The target was an ester cyclase from Nocardia. Its binding site lay mostly across a set of β-strands, where hydrophobic and aromatic side chains sat alongside charged ones.

Target sequence: MTRPVDDLIETLYRGLSGDVALLDDVMAPEWGDASSGPASGRAGIERLVAAVNHAFSQFTIVVQTVVDGRGEDGNGMVAVRGEMRGVHEGEWLGVPATGKAVRIRIHEFHEISDGLVIRSWGLEDWFGWLRQVGAVGSDGPGVYEGKPGIS

Starting design, a 69-residue minibinder: DNRRYGFLIDGYLVTIFYDAKSGKLFVIIPDKDTGEALTKEEAKKFIEEHPILKEVVDKFGQEPIFVRD

A model of the two together, with the target as the first chain:
């Protein structure tokens, strides 16, 4: 049965935004097999979603573009362009909370088999996040590397 | 095997993804100022203007699938 791509992707990203029970409807039990590291499998993705929601309040993922590259049997690759949004209120990737609102671009690719996501690849713009929160960049006053002697 | 390439060029965040099973090559190039994906024609021009992107695209021998016409 071929699932409409927009329904599949909407459900997937609502689940990844924090409603993890929805992932049961769209994600294969073996999702994230092999080289996905700590996010491998269902338990791994639930831990990742919890960690992201702890580090970023009002966390949500907005889907901007969906390209349905599946074949006529409903199996194949789906490409997604979107944005992770939230407020940086917890430690993430070694950076303490800054209180800043962030928009983090994502380009993700999901392999669909029999109506379920079985593997995913992603590029998430974490360098852009570092610049938004002032953790890096020569044009960011948020780093304040030249001001340690104020006291 | 599937391949994903990421580039940051002149503020553009470029992703090229090769799906080995289908042979499809996906290319995502959002406009650095508006965030909207470049049109197909704009993305093709952008690739031609940047040899590192063109080399990767040409390696796969596939017409790219862009996220916007």
């Amino acid at each position: 049965m071929t699932r409409p791509v927009d329904d599949l992707i909407e459900t997937l990203y609502r689940g990844l935004s924090g409603d993890v029970a929805l992932l049961d409807d769209v994600m294969a039990p073996e999702w994230g097999d092999a080289s996905s590291g700590p996010a491998s499998g269902r338990a791994g993705i639930e831990r990742l979603v919890a960690a992201v929601n702890h580090a970023f309040s009002q966390f949500t993922i907005v889907v901007q573009t969906v390209v349905d590259g599946r074949g006529e049997d409903g199996n194949g690759m789906v490409a997604v362009r979107g944005e992770m949004r939230g407020v940086h209120e917890g430690e993430w990737l070694g950076v303490p909370a800054t209180g800043k609102a962030v928009r983090i671009r994502i380009h993700e690719f999901h392999e669909i088999s029999d109506g379920l996501v079985i593997r995913s690849w992603g590029l998430e713009d974490w360098f852009g996040w570092l610049r938004q929160v002032g953790a890096v960049g020569s044009d960011g006053p948020g780093v304040y590397e030249g001001k340690p002697g104020i006291s | 095997d599937n391949r994903r390439y990421g580039f940051l060029i002149d503020g553009y965040l470029v992703t090229i993804f090769y799906d080995a099973k289908s042979g499809k090559l996906f290319v995502i190039i959002p406009d650095k100022d508006t965030g909207e994906a470049l049109t197909k024609e704009e993305a093709k021009k952008f690739i031609e203007e940047h040899p590192i992107l063109k080399e990767v695209v040409d390696k796969f021998g596939q017409e790219p699938i862009f996220v916007r016409d």

All structures and effects on binding described here were inferred by computation, and none was measured.

At the start, the binder's Phe17, Phe26 and Ile28 met the target's Phe109 and its neighbours, while Leu13 and Pro30 lay near the target's His107. Each variant was built on and compared with the best design so far, called the reference.

The first variant had methionine in place of Arg4, and predicted affinity rose. The arginine, on the binder's first strand, had touched the target's Gly122 and hydrogen-bonded to its backbone. Methionine lay against Phe109, Trp121, Gly122 and Leu123 and made a backbone hydrogen bond with the target's Gly146. A flexible nonpolar chain probably suited this greasy patch better than a charge. This variant became the reference.

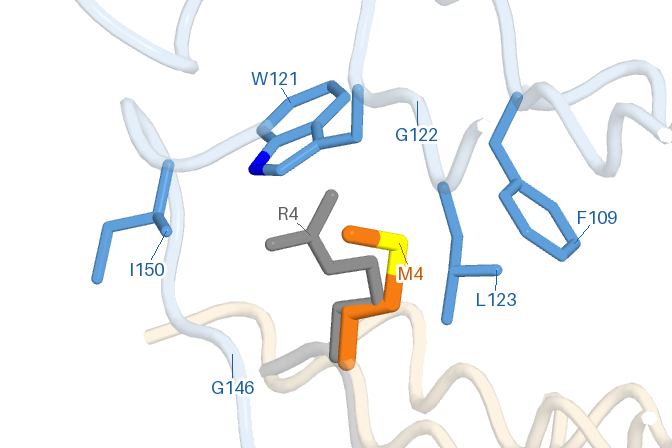
Methionine in place of Arg4, near target Phe109, Trp121 and Leu123, with the old side chain gray, the new one orange and target residues blue. Here and below, any dashes link polar atoms that lie close in one sampled model; the discussion ignores those that don't recur across predictions.

With arginine in place of Lys21 and histidine in place of Ile28, the modelled interface deteriorated sharply. Loop residue 21 lost its salt bridge to the target's Glu111. On the third strand, His28 hydrogen-bonded to the backbone of target Val80, but the binder shifted and its Gly35 lost a hydrogen bond to target Arg81. Either the broken charge pair or a polar ring at a packing position could have been responsible.

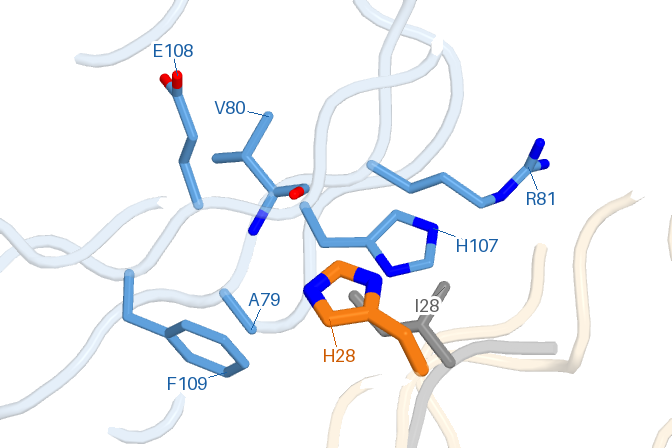
Histidine in place of Ile28, with target Val80, Arg81, His107 and Phe109.

Tyrosine in place of Phe17 was expected to reduce affinity greatly. The phenylalanine, on the second strand, had nestled among the target's Met77, Phe109 and Trp121. The variant could not be placed reliably on the target, so it is only an inference that the added hydroxyl was hard to accommodate there.

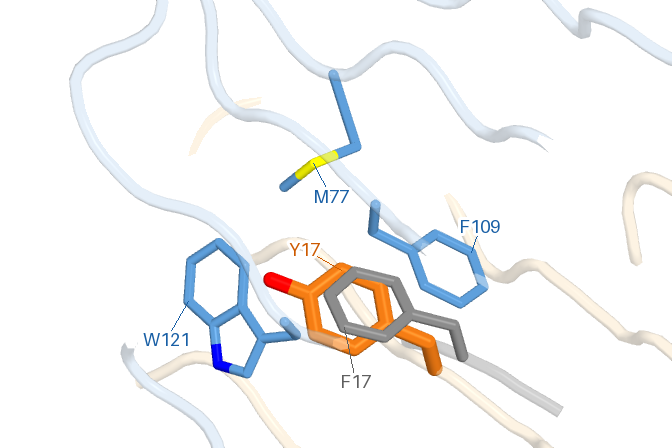
Tyrosine in place of Phe17, with target Met77, Phe109 and Trp121.

A variant with glutamate in place of Lys32 and threonine in place of Arg68 was predicted to bind more tightly. Neither original loop residue had held a steady contact. Glu32 formed a salt bridge with the target's Arg105, and although Thr68 only grazed target Thr65, the binder's Asp69 gained a hydrogen bond to Thr65 and a salt bridge to Arg81. Less positive charge near the target's arginines plausibly helped, though the edits were not tested separately. Both were carried forward.

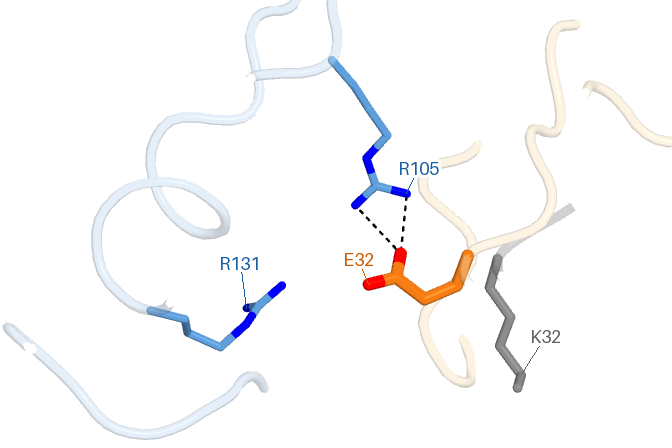
Glutamate in place of Lys32, with target Arg105 and Arg131.

Next came phenylalanine in place of the binder's Val67, and predicted affinity fell steeply. This loop valine had rested on the target's Thr65 and Val67. The ring also reached Ala79, Val80 and Arg81, but the binder's Asp69 lost its hydrogen bond to Thr65. The extra bulk may have disturbed the fit of the binder's tail.

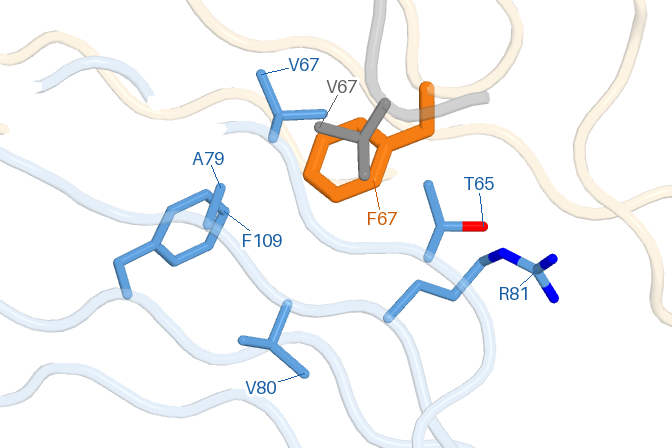
Phenylalanine in place of binder Val67, with target Thr65, Val67, Ala79 and Arg81.

Phenylalanine in place of Leu13, together with arginine in place of Asp19, left predicted binding much reduced. Both lay on the second strand, where Leu13 had contacted the target's Arg105, His107, Leu123 and Asp125, and Asp19 had touched Met77. No dependable arrangement of the complex emerged, so the loss could not be traced to either the larger ring or the reversed charge.

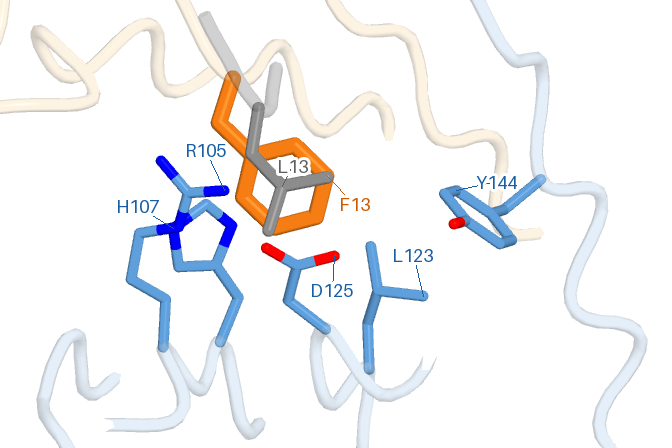
Phenylalanine in place of Leu13, with target Arg105, His107, Leu123 and Asp125.

With glutamine in place of Phe7 and tryptophan in place of Phe26, the binder was predicted to bind more weakly. Position 7, on the first strand, still touched the target's Val143. On the third strand, Trp26 covered the same target residues as before: Val67, Gly69, Met77, Ala79 and Phe109. However, the binder's Lys24 lost its hydrogen bond to the Gly69 backbone, perhaps nudged aside by the larger ring.

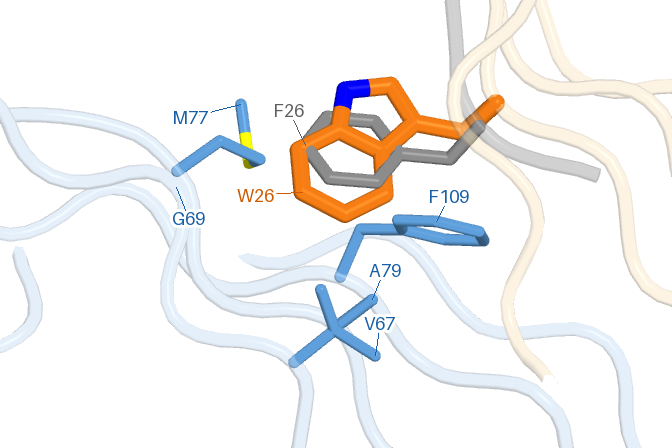
Tryptophan in place of Phe26, with target Val67, Gly69, Met77, Ala79 and Phe109.

Alanine in place of Tyr5 and methionine in place of Ile28 brought a large fall in predicted affinity. Position 5, on the first strand, only brushed the target's Tyr144 before and after. Met28 kept the isoleucine's target partners, Arg81, His107 and Phe109, and added Ala79 and Val80. The contacts did not explain the loss.

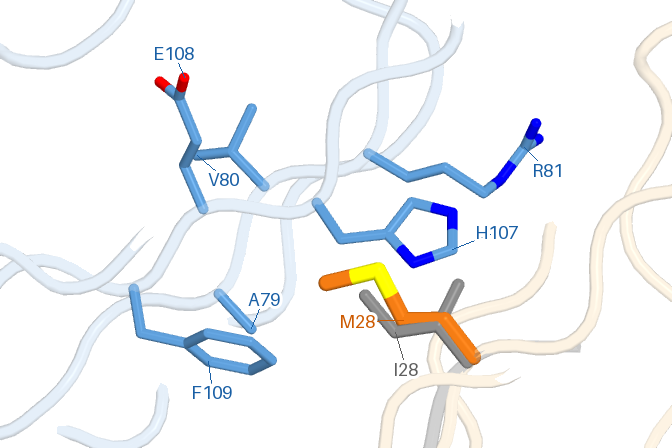
Methionine in place of Ile28, with target Ala79, Val80, Arg81, His107 and Phe109.

Another variant combined leucine in place of Gly6 with glutamate in place of Ile28, and the modelled interface deteriorated badly. Gly6, on the first strand, had shared a backbone hydrogen bond with the target's Tyr144. The new complex was too uncertain to interpret. Leucine might have crowded that pairing, or glutamate might have been costly to bury against the target's Phe109, even with Arg81 nearby.

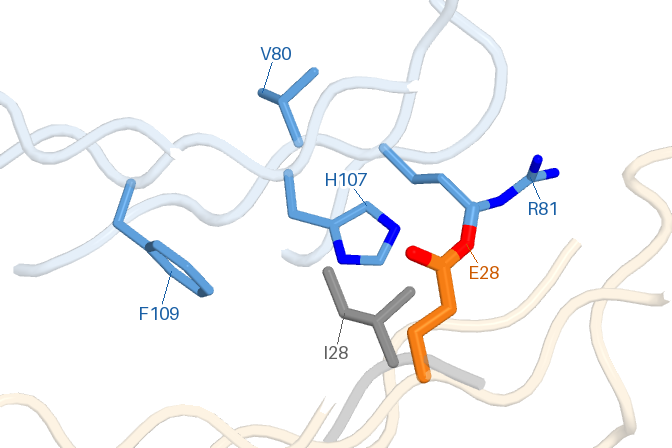
Glutamate in place of Ile28, with target Arg81, His107 and Phe109.

Tryptophan in place of Ile28 plus lysine in place of Glu32 was expected to reduce affinity severely. Lysine gave up the salt bridge to the target's Arg105. Tryptophan spread onto target Ala79 and Val80, while the binder's Asp19 and Phe26 lost touch with Met77 and its Lys24 let go of Gly69. The bulky ring may have levered that side of the interface away, though its effect could not be separated from the charge reversal.

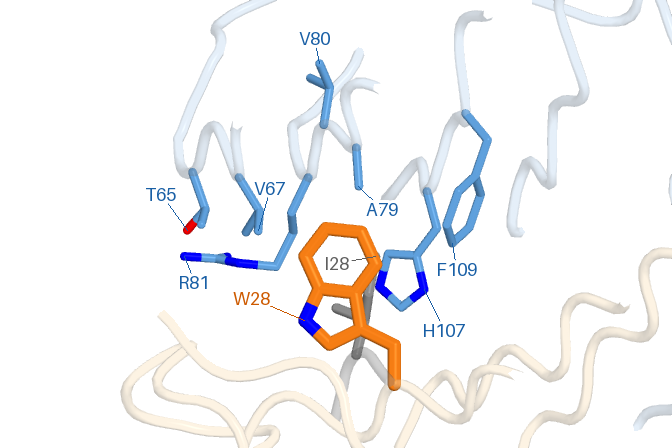
Tryptophan in place of Ile28, with target Ala79, Val80, Arg81, His107 and Phe109.

Tyrosine in place of Phe17 was tried again, now on the reference containing Glu32 and Thr68, and predicted binding was greatly reduced. This time the ring could be located, against the same target Met77, Phe109 and Trp121. The hydroxyl made no hydrogen bond to the target, which suggested a polar group giving up water for nothing in return.

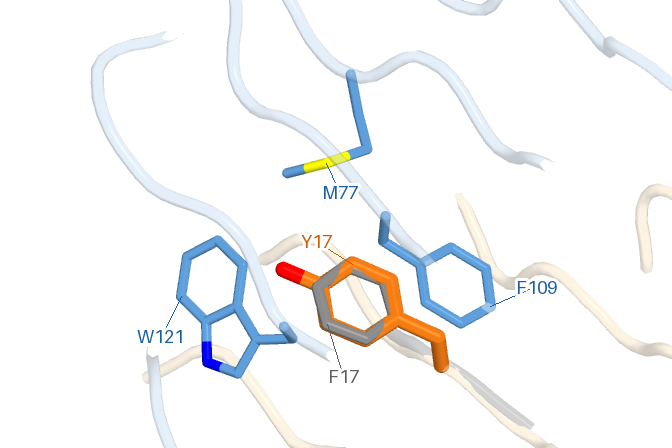
Tyrosine in place of Phe17, beside target Met77, Phe109 and Trp121.

Phenylalanine in place of Glu36 left predicted binding essentially unchanged. Both side chains only skimmed the target's Arg81, so this loop position was probably too peripheral for its chemistry to matter much. The reference kept glutamate.

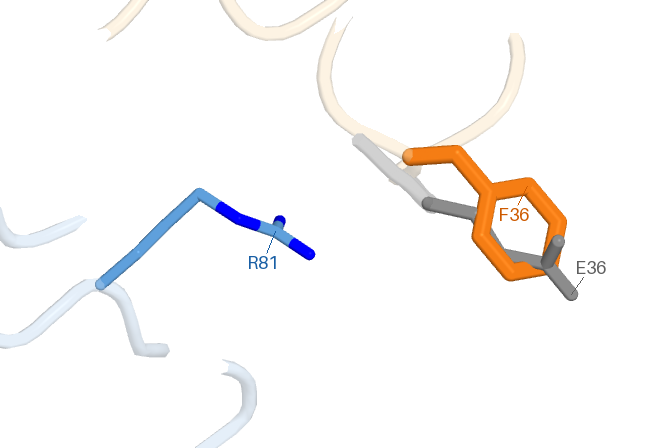
Phenylalanine in place of Glu36, with target Arg81.

With tyrosine in place of Met4 and tyrosine in place of Phe66, predicted affinity fell. Tyr4 retained packing against the target's Phe109, Trp121 and Gly122 and added hydrogen bonds to the backbones of His107 and Leu123. Loop residue 66 stayed at the fringe of target Val67. The contacts offered no clear cause, a reminder that extra hydrogen bonds need not make a better design.

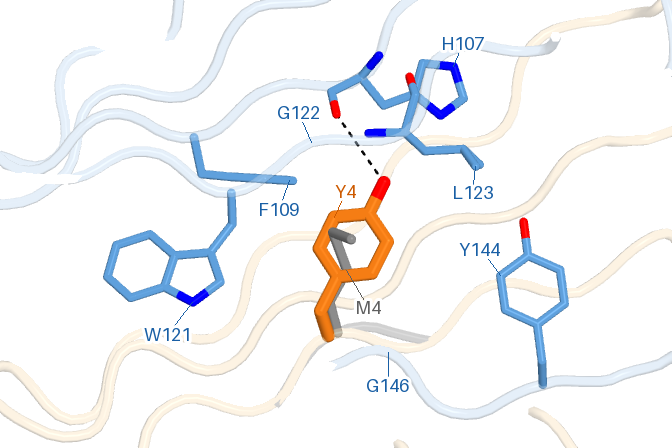
Tyrosine in place of Met4, with target His107, Phe109, Trp121 and Leu123.

The variant with valine in place of Asn2 and isoleucine in place of Phe26 was predicted to bind far more weakly. Residue 2, near the binder's N-terminus, still leaned on the target's Trp121. Ile26 reached only Ala79 and Phe109, losing target Val67, Gly69 and Met77, and the binder's Asp69 lost its bond to Thr65. Reduced coverage by the smaller side chain was a likely cause, though it was not isolated.

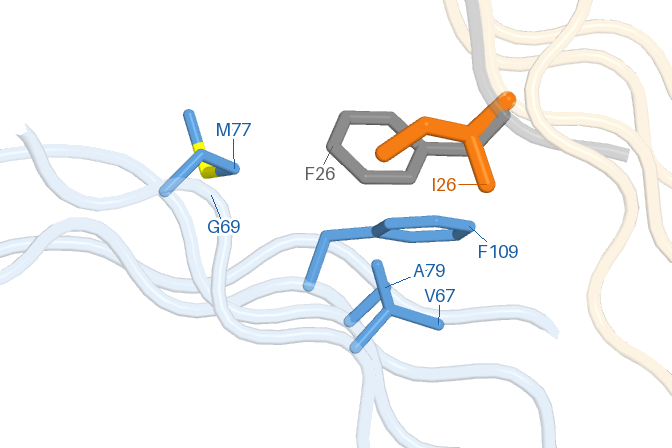
Isoleucine in place of Phe26, with target Val67, Gly69, Met77, Ala79 and Phe109.

Proline in place of Leu13 was paired with tyrosine in place of Phe17, and the modelled interface deteriorated greatly. Pro13 lost the leucine's contact with target Leu123, and proline generally fits poorly in strands because it lacks a backbone NH. Tyr17 kept its usual partners and also touched target Pro148. Since that tyrosine had been so costly alone, the proline's share was unclear.

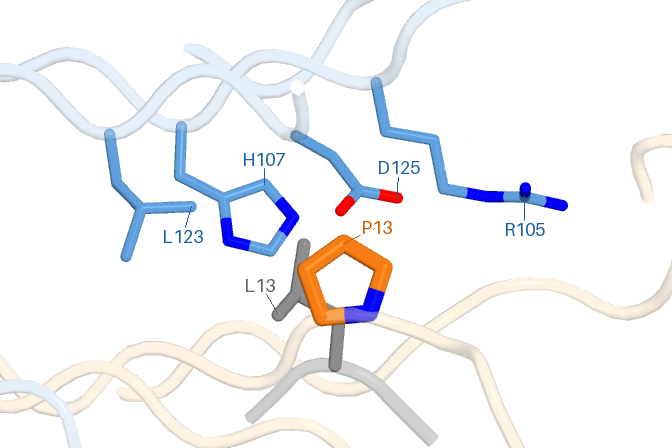
Proline in place of Leu13, with target Arg105, His107, Leu123 and Asp125.

With lysine in place of Arg3 and aspartate in place of Pro30, predicted affinity rose sharply. Arg3, on the first strand, had hardly touched the target's Glu145, and Lys3 had no stable partner. On the third strand, Pro30 had simply rested against target Arg105 and His107, whereas Asp30 formed salt bridges with Arg81 and Arg105 and a hydrogen bond to His107. The binder's Glu32 now paired with target Arg131, although it also came close to the like-charged Asp125. A carboxylate between the arginines was the likelier source of the gain, but the edits were only tested together. Both were kept.

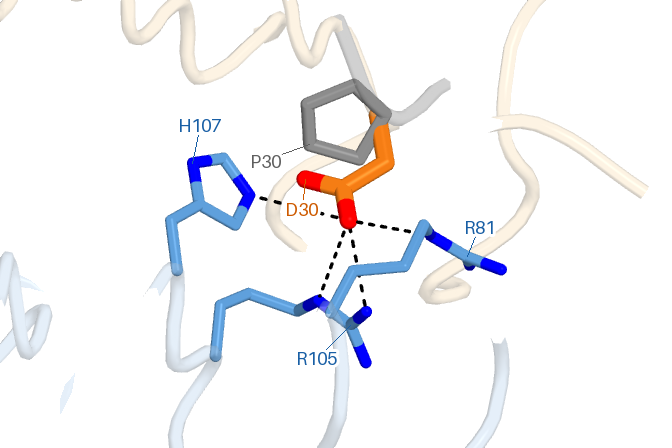
Aspartate in place of Pro30, with target Arg81, Arg105 and His107.

That variant was the best overall. It differed from the start by Lys3, Met4, Asp30, Glu32 and Thr68, had a confidently modelled interface, and was predicted to bind far more tightly.

Final sequence: DNKMYGFLIDGYLVTIFYDAKSGKLFVIIDDEDTGEALTKEEAKKFIEEHPILKEVVDKFGQEPIFVTD

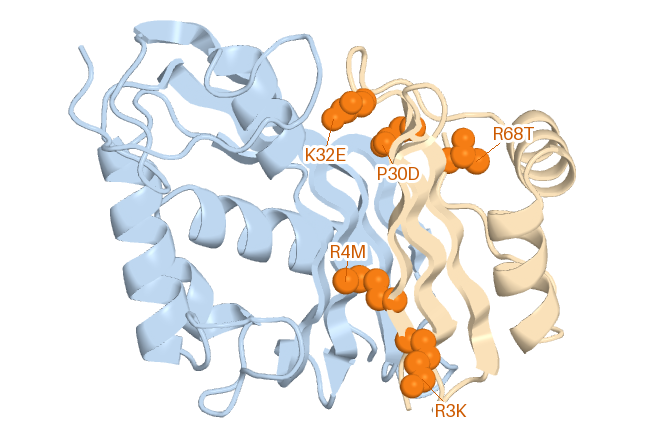
The whole final complex, with the target pale blue, the binder pale orange and the side chains that differ from the start as orange spheres.

Taken together, the predictions favored a binder with a closely fitted nonpolar core over the target's Met77, Ala79, Phe109 and Trp121. That meant methionine at position 4, phenylalanine at 17 and 26, and isoleucine at 28, flanked by leucine at 13 and a compact valine at 67. Beside this core they favored acidic side chains at binder positions 30, 32 and 69, facing the target's Arg81, Arg105 and Arg131. The best design also retained polar links from its Thr15, Lys21 and Lys24 to the target's His107, Glu111 and Gly69 backbone, respectively.

The clearest things to avoid, each tested alone, were a hydroxyl on the ring at 17 and an aromatic ring at 67. Paired edits argued, less directly, against resizing Phe26, replacing Leu13, or putting a polar, longer or bulkier residue at 28. Simply touching more of the target was a poor guide: the predictions favored side chains that matched the local shape and charge.